# Designing a minibinder against a phytoene/squalene synthase family protein

The target is a phytoene/squalene synthase family protein from Flavobacteriales, possibly a single domain of it.

Target sequence: MKEIFDIVSYRSSEITTKLYSTSFSLGIKALDRELHKPIYAIYGFVRLADEIVDTFHNFDKETLLSKFKHDTHESIKDKISLNPILNSFQDVVNSYNIDLDLVDTF

Starting minibinder: NDEEEEEEEEAEFERKLMKLLKTIKKKVRKNREERRRARQSEEAEEEEEEELEEIYREVVREALEEIFQVMIDFVRRKRRRQ

Folding the sequences together gives this model.
Amino acid sequence: MKEIFDIVSYRSSEITTKLYSTSFSLGIKALDRELHKPIYAIYGFVRLADEIVDTFHNFDKETLLSKFKHDTHESIKDKISLNPILNSFQDVVNSYNIDLDLVDTF
Amino acid sequence: NDEEEEEEEEAEFERKLMKLLKTIKKKVRKNREERRRARQSEEAEEEEEEELEEIYREVVREALEEIFQVMIDFVRRKRRRQ
Repeated sequence: MKEIFDIVSYRSSEITTKLYSTSFSLGIKALDRELHKPIYAIYGFVRLADEIVDTFHNFDKETLLSKFKHDTHESIKDKISLNPILNSFQDVVNSYNIDLDLVDTF
Repeated sequence: NDEEEEEEEEAEFERKLMKLLKTIKKKVRKNREERRRARQSEEAEEEEEEELEEIYREVVREALEEIFQVMIDFVRRKRRRQ
């Protein structure tokens, strides 16, 4: 069911956020509860992009980044991605009408 | 000293994010309180509740975009150093 996959997607973004930053994760929890999932989704997306740029040195960064950018735009258009990080991100972009220029600036 | 510069940049990024979260908390809480008071009032009109809800959605959207922008700027700095 897509509903379960959306839950998995947001939990994946939450796990990503907690693993990369304890202090930011604690800061998020101090906010109103309805803000938690959207911020996790945004952070998880940005962190995945950051790994391509700064961490995955032994891989073809240009190809990975190009594919990542393509998949990101497709997920927003299709309102789904099989990549859980992109799936929660597209849900936030589409639900909150996040400015697509920000997505393109990446 | 590149390692020291990277640590300072990461620390600055984290400080910037934490300050932004504090600002967002205040803005969202204030707007949430205005919504709560309107819902408790029998005199509150349905149009007033819709207007406050729209303002709340815009406050949340702006907050998410501010967080996203800070993060984008950080990643873009890393790309320029390569």

Every structure and effect described here is computed, and none has been confirmed by experiment.

## Where the two helices meet the target

The first mutant is L17M/R61Q. Binder Leu17, in helix 1, rests on target Phe24, while Arg61, in helix 2, lies against target Tyr96 and Asn97. In the computational screen, the pair is predicted to leave binding essentially unchanged. Met17 still meets Phe24, and Gln61 gives up Tyr96 but hydrogen-bonds to the Asn97 backbone, apparently an even trade. The starting design remains the incumbent, the best design so far.

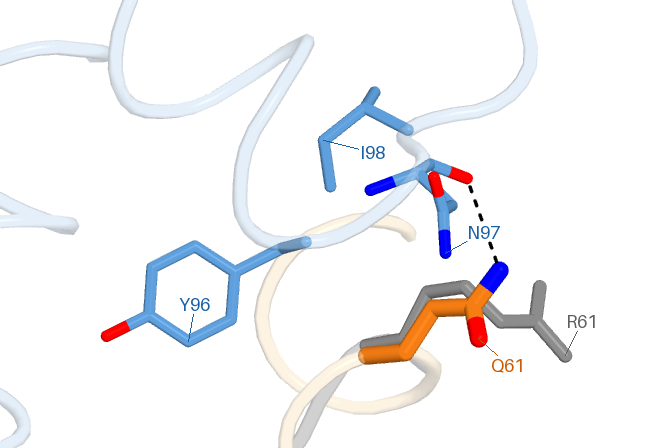
R61Q beside target Tyr96, Asn97 and Ile98, with the old side chain gray, the new one orange and target residues blue. The close-ups each come from a single predicted structure, whose polar contacts are dashed; the text follows the consensus of the predictions, so the two can differ.

In L21T/R32H/I72Y, binder Leu21 initially covers target Phe24, Gly27 and Ile28, Arg32 forms a salt bridge with target Asp32, and Ile72 touches target Leu102. Following these edits, the complex shows impaired predicted binding. Thr21 trades Ile28 for Leu31, His32 has no stable partner, and Tyr72 shifts to target Val103 and Phe106. The lost salt bridge and the smaller, more polar residue at 21 are plausible causes.

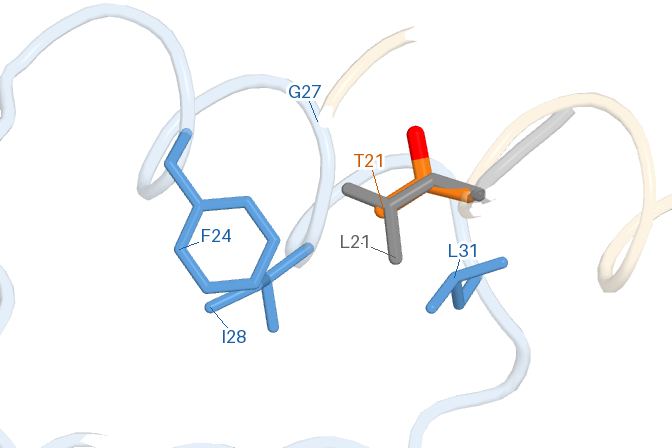
L21T with target Phe24, Gly27, Ile28 and Leu31.

R61E/L64K changes the binder's Arg61 and also Leu64, which nestles among target Pro38, Ile42, Tyr96 and Ile98. For this mutant, the interface is predicted to bind far worse. No reliable pose emerges, so the new contacts are unknown. Burying a lysine's charge in a hydrophobic patch is probably costly, though the charge reversal at 61 may contribute.

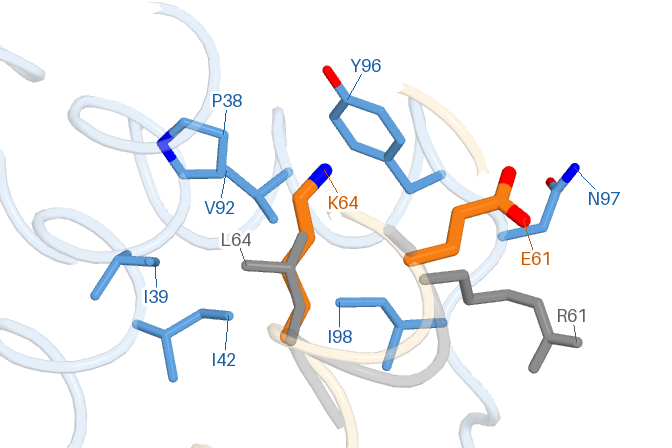
L64K and R61E near target Pro38, Ile42, Tyr96, Asn97 and Ile98.

Next comes M18L/F68L/I72T. Binder Met18 touches target Ser23, Phe24 and Gly27, and Ile72 touches Leu102. Phe68 fills a pocket of target Ile42, Phe45, Val46, Phe89, Ile98, Leu102 and Val103. In models of the complex, this mutant binds more favorably and becomes the incumbent. Leu18 keeps only Ser23, Leu68 retains Ile42, Phe45, Phe89 and Leu102, and Thr72 hydrogen-bonds to target Thr105 while touching Phe106. Smaller side chains may let the helices seat more comfortably, but no single edit can take the credit.

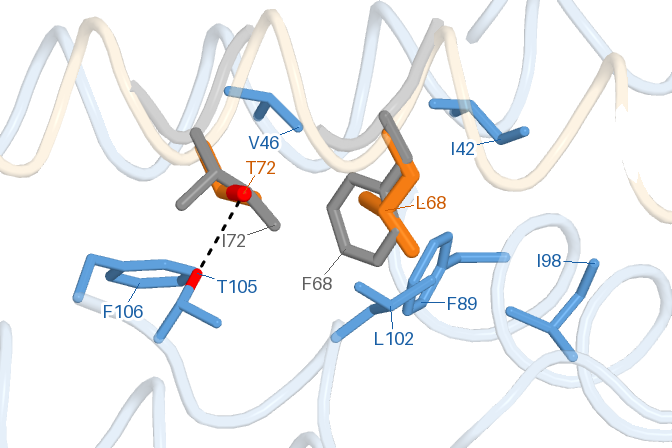
F68L and I72T among target Ile42, Phe89, Leu102, Thr105 and Phe106.

## Helix 1 and the acidic patch

L21V/R32K revisits binder Leu21, on target Phe24, Gly27 and Ile28, and Arg32, paired with target Asp32. Put simply, these edits are expected to make the binder stick less tightly. Lys32 preserves the salt bridge, although the binder's Arg29 loses its own to Asp32. Val21, like threonine before it, exchanges Ile28 for Leu31, suggesting that short, branched side chains lack the reach needed here.

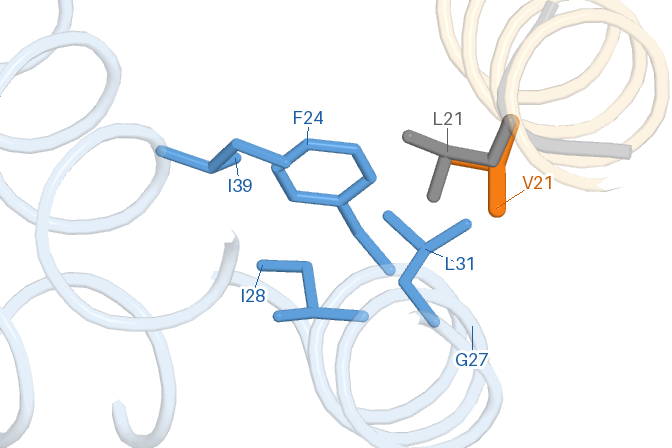
L21V with target Phe24, Gly27, Ile28 and Leu31.

In E6R/E42H/R79K, binder Glu6 and the loop residue Glu42 start without steady target contacts. Arg79, late in helix 2, touches target Val53 and Leu65 and pairs with Glu62, close to the like-charged Lys69. The screen predicts about the same binding, so the incumbent stays. Arg6 gains a salt bridge to target Asp54, Lys79 loses Glu62 and Val53, and His42 remains unengaged. The gain and losses may cancel.

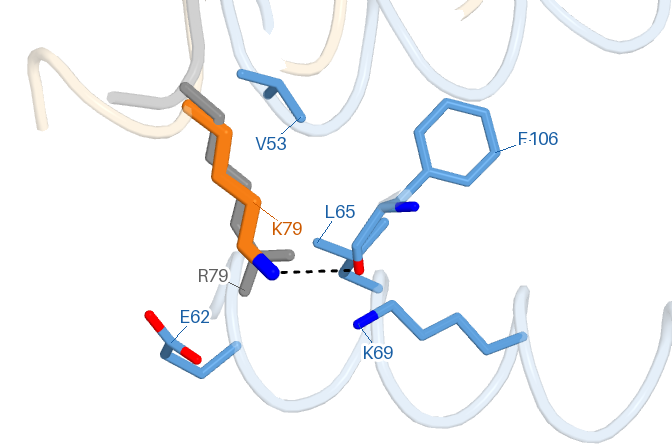
R79K near target Val53, Glu62, Leu65 and Lys69.

## The middle of helix 2

I67V/M71G shortens binder Ile67, which touches target Ile39, and Met71, which lies on target Tyr43 and Val46. Following these edits, the modelled complex shows improved binding, and the mutant becomes the incumbent. Val67 now meets target Ile42, while Gly71 only grazes Val46. From helix 1, binder Phe13 settles onto target Tyr43 and Arg47, and Glu10 pairs with Arg47. Removing bulk may let helix 1 approach, outweighing glycine's usual cost to helix stability.

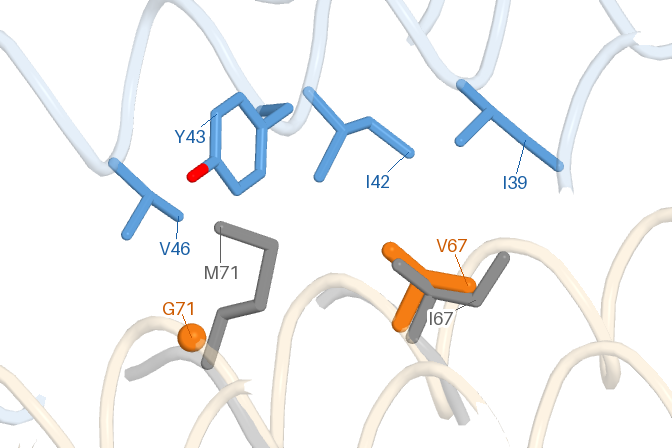
I67V and M71G facing target Ile39, Ile42, Tyr43 and Val46.

## Polar contacts around the rim

R32K/E65Q alters the binder's Arg32, partner of target Asp32, and Glu65, which lies on target Ile98 and Leu102 and hydrogen-bonds to the Asp99 backbone. For this mutant, the interface is predicted to bind no differently. Both replacements reproduce the old contacts, so position 65 seems not to need a charge. Lysine's tolerance at 32 also points to Val21 as the earlier liability.

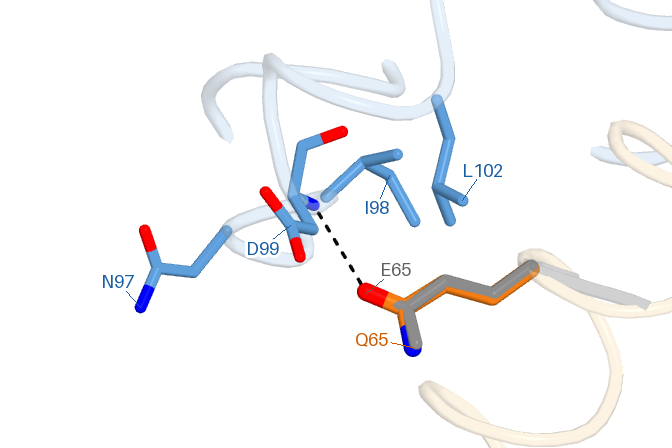
E65Q beside target Ile98, Asp99 and Leu102.

Now consider E6R/R79K. In the present incumbent, binder Glu6 sits near the like-charged target Asp54, and Arg79 adds a hydrogen bond to the target's Phe106 backbone to its earlier contacts. In the models, the mutant binds about as favorably as the incumbent. Arg6 turns repulsion into a salt bridge, while Lys79 keeps Val53 and Leu65 but loses the Glu62 bridge and the backbone bond. Exposed charge pairs may be worth little because water competes for them.

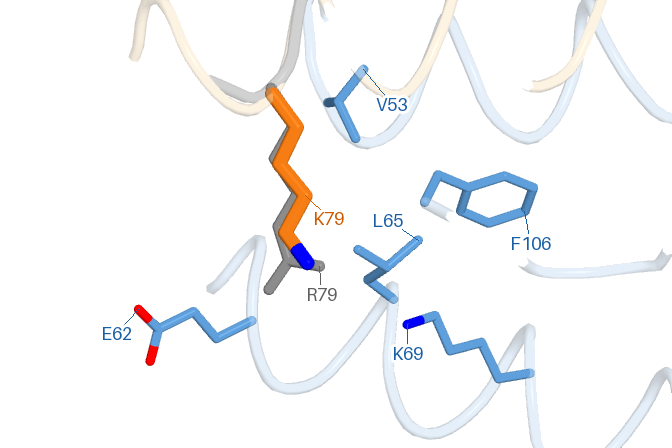
R79K with target Val53, Glu62, Leu65, Lys69 and Phe106.

R32K/K78Q/Q82N combines the swap opposite target Asp32 with edits at the binder's C-terminal end. There Lys78 bridges target Asp50 and Asp54, and Gln82 hydrogen-bonds to target Asp54, Lys61 and the Val53 backbone. The binder is expected to stick much as before. Lys32 holds its bridge, Gln78 hydrogen-bonds to Asp54, and Asn82 keeps its bonds except that to Lys61. Binder Arg81 picks up Asp54, perhaps compensating for the missing lysine.

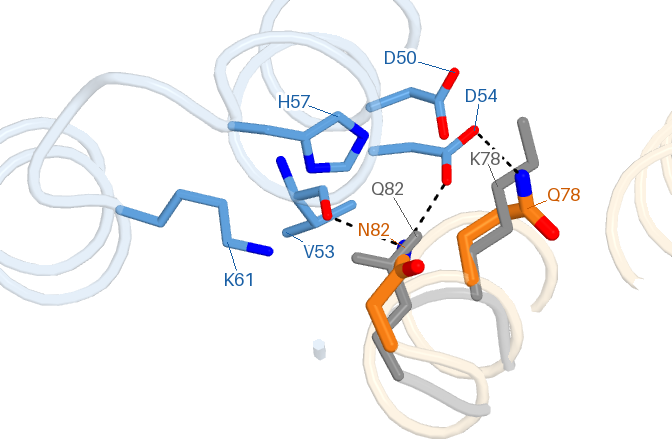
Q82N and K78Q near target Asp50, Val53, Asp54 and Lys61.

E6R/R79K/Q82N recombines edits to binder Glu6, near target Asp54, Arg79, paired with target Glu62, and Gln82, bonded to target Val53, Asp54 and Lys61. The screen predicts essentially unchanged binding. Arg6 again bridges to Asp54, while the Glu62 and Lys61 links disappear, suggesting that these peripheral contacts are exchangeable.

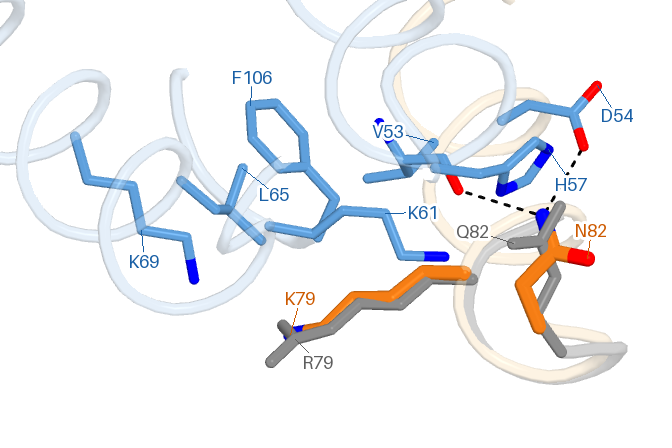
R79K and Q82N near target Val53, Asp54, Lys61, Leu65 and Phe106.

E65Q/K78Q/Q82N places amides at binder Glu65, on target Ile98 and Leu102, at Lys78, between target Asp50 and Asp54, and at Gln82, beside target Val53. Following these edits, predicted binding is about the same. Gln65 keeps its contacts, Gln78 and Asn82 hydrogen-bond to Asp54, and binder Arg81 again supplies a salt bridge. Neighboring side chains seem able to cover for one another. None of these rim edits is carried forward.

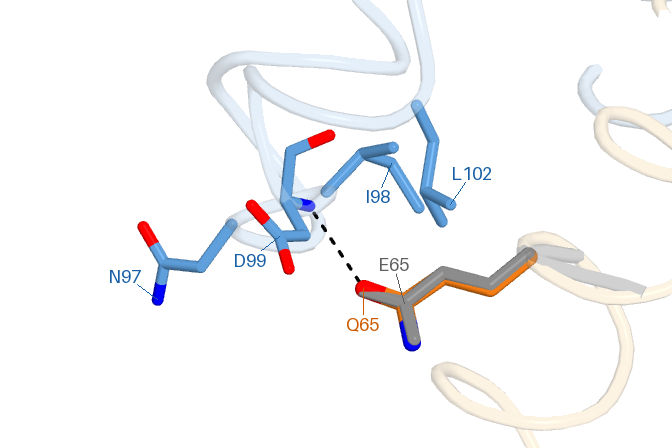
E65Q with target Asn97, Ile98, Asp99 and Leu102.

## The hydrophobic pocket and its flanks

In E14M/L68Q/R76Q, binder Glu14 starts out hydrogen-bonded to target Ser21 and Ser23, Leu68 occupies the pocket around target Phe45 and Phe89, and Arg76 leans on target Phe106. For this mutant, the interface is predicted to bind far worse. The complex cannot be placed with confidence, leaving no contacts to interpret. An amide buried without partners at 68 and the loss of the serine hydrogen bonds are both plausible causes.

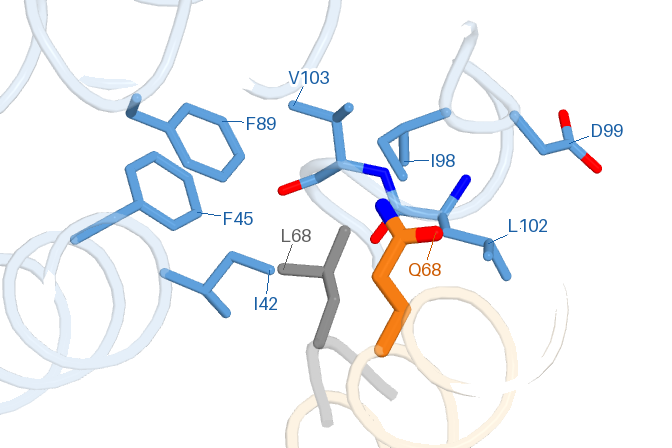
L68Q, overlaid on the incumbent's pose, among target Ile42, Phe45, Phe89 and Leu102.

R32L/Y56F/R79E edits binder Arg32, paired with target Asp32, Tyr56, hydrogen-bonded to target Glu34, and Arg79, which lies on target Val53 and Leu65 and pairs with Glu62. In the models, it binds less favorably than the incumbent. Leu32 and Phe56 still touch their partners but cannot bond to them. Glu79 pairs with target Lys69 and abandons arginine's other contacts. Together, these losses probably outweigh the new bridge.

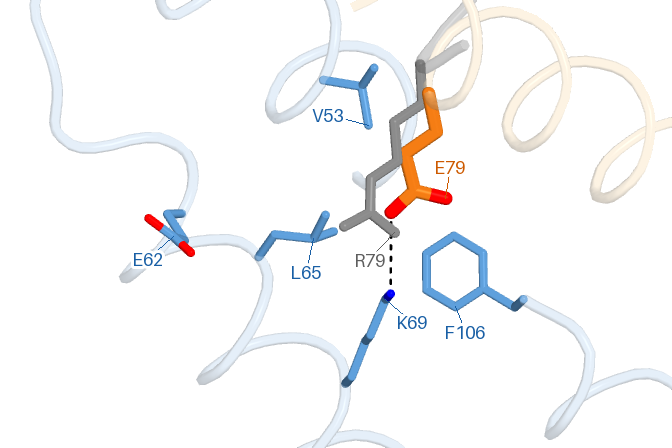
R79E near target Val53, Glu62, Leu65 and Lys69.

K25M/Y56H changes binder Lys25, which rests on target Leu31, and again Tyr56, which leans on and bonds to target Glu34. Put simply, the binder should stick just as before, according to the prediction, so the incumbent stays. Met25 covers target Ala30 as well as Leu31. His56 keeps the hydrogen bond that phenylalanine lacked, hinting that a donor matters more here than ring size.

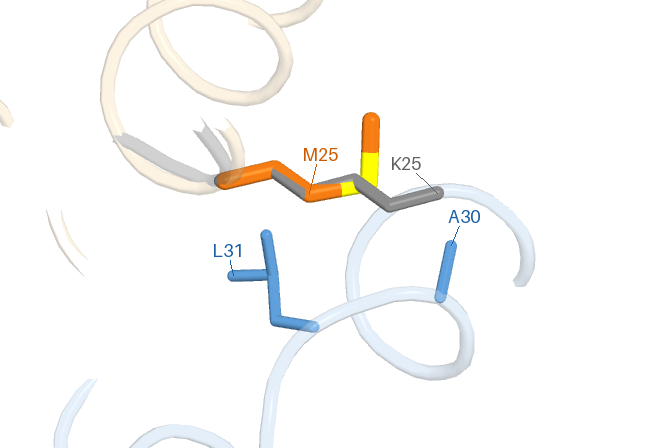
K25M against target Ala30 and Leu31.

E6R/L68G reverses the binder charge near target Asp54 and removes the leucine that contacts target Ile42, Phe45, Phe89 and Leu102. The screen predicts little change in binding, and neither edit is kept. Arg6 bridges to Asp54, while Gly68 only brushes Ile42 and Leu102. The contacts do not explain why emptying the pocket costs so little. If glutamine was harmful here, its buried polarity is a likelier reason than lost packing.

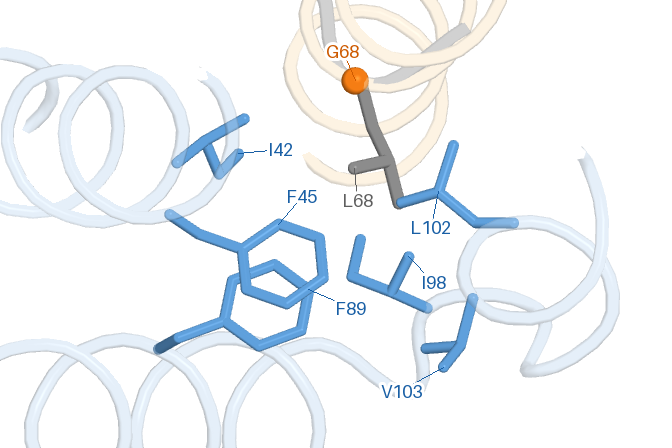
L68G in the pocket of target Ile42, Phe45, Phe89 and Leu102.

In L64M/E65I/F74Y, binder Leu64 starts on target Pro38, Ile42 and Tyr96, Glu65 on target Ile98, Asp99 and Leu102, and Phe74 on target Asp50. Following these edits, the modelled complex shows unchanged binding, leaving the incumbent in place. Met64 adds target Ile39, Ile65 keeps the packing without the Asp99 backbone bond, and Tyr74 makes only glancing contact. Methionine presumably suits position 64 because, unlike lysine, it is nonpolar.

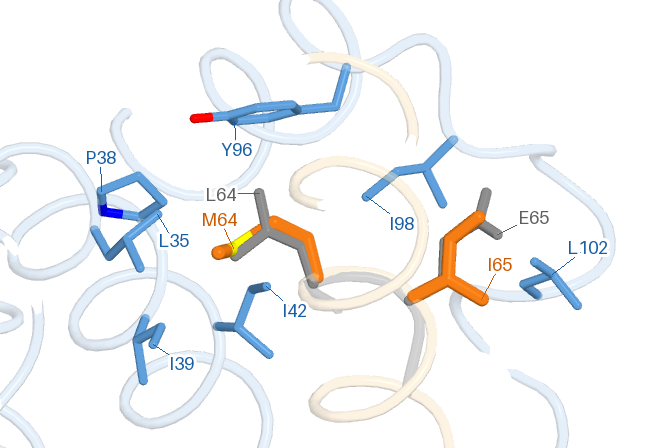
L64M and E65I among target Pro38, Ile39, Ile42, Tyr96, Ile98 and Leu102.

E6K/R76K/R79K puts lysines in place of binder Glu6, near target Asp54, Arg76, on target Phe106, and Arg79, which reaches target Val53, Glu62, Leu65 and Phe106. For this mutant, the interface is predicted to bind no differently, and the incumbent stays. Lys6 pairs with Asp54, Lys76 scarcely reaches the target, and Lys79 packs only against Leu65. The arginines' extra contacts appear dispensable.

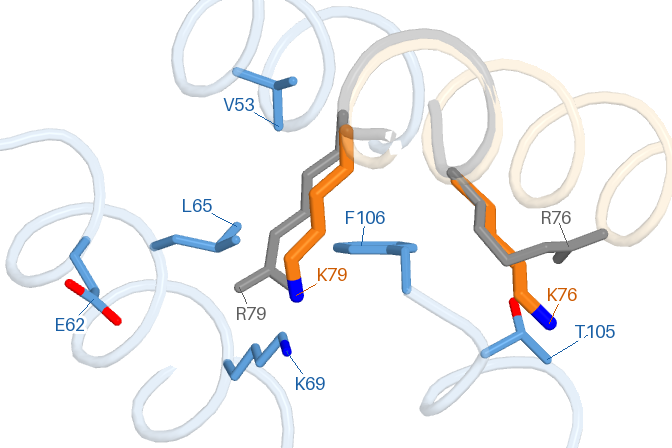
R79K and R76K near target Val53, Glu62, Leu65, Thr105 and Phe106.

## What the target wants from a binder

The best design overall carries M18L/I67V/F68L/M71G/I72T. It is predicted to bind far better than the starting design, with a confidently modelled interface.

Final sequence: NDEEEEEEEEAEFERKLLKLLKTIKKKVRKNREERRRARQSEEAEEEEEEELEEIYREVVREALEEVLQVGTDFVRRKRRRQ

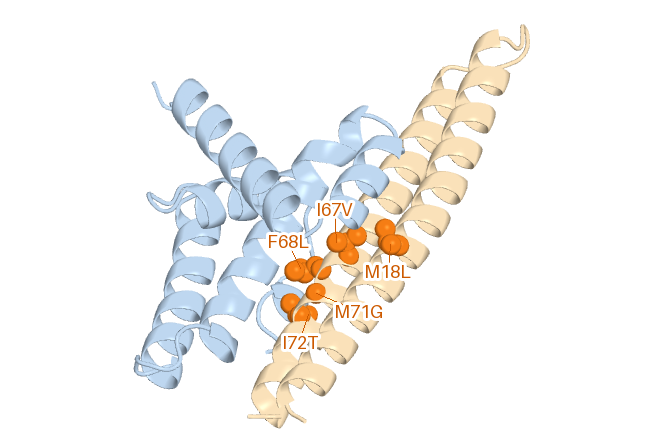
The final complex, with the target pale blue, the binder pale orange and side chains that differ from the start as orange spheres.

The predictions favor a hydrophobic center of modest bulk. Binder position 64 suits leucine or methionine against target Pro38, Ile42 and Tyr96, and position 21 suits leucine, which reaches target Ile28. Smaller residues are favored along helix 2: Val67, Leu68, Gly71 and Thr72, with binder Phe13 covering target Tyr43. These edits arrived in groups, so their individual worth is unresolved, and position 68 even tolerates glycine.

Around this center, the models favor arginine or lysine at binder position 32, opposite target Asp32, and a hydrogen-bond donor at 56, opposite target Glu34. Glu14, bonded to the target's Ser21 and Ser23, is prudent to keep. Binder positions 6, 25, 65, 76, 78 and 82 accept substitutions without predicted gain, as does 79 when it stays positive.

The main things to avoid, judging from the combined edits, are charged or polar side chains at binder positions 64 and 68, short branched ones at 21, and removing several polar anchors at once.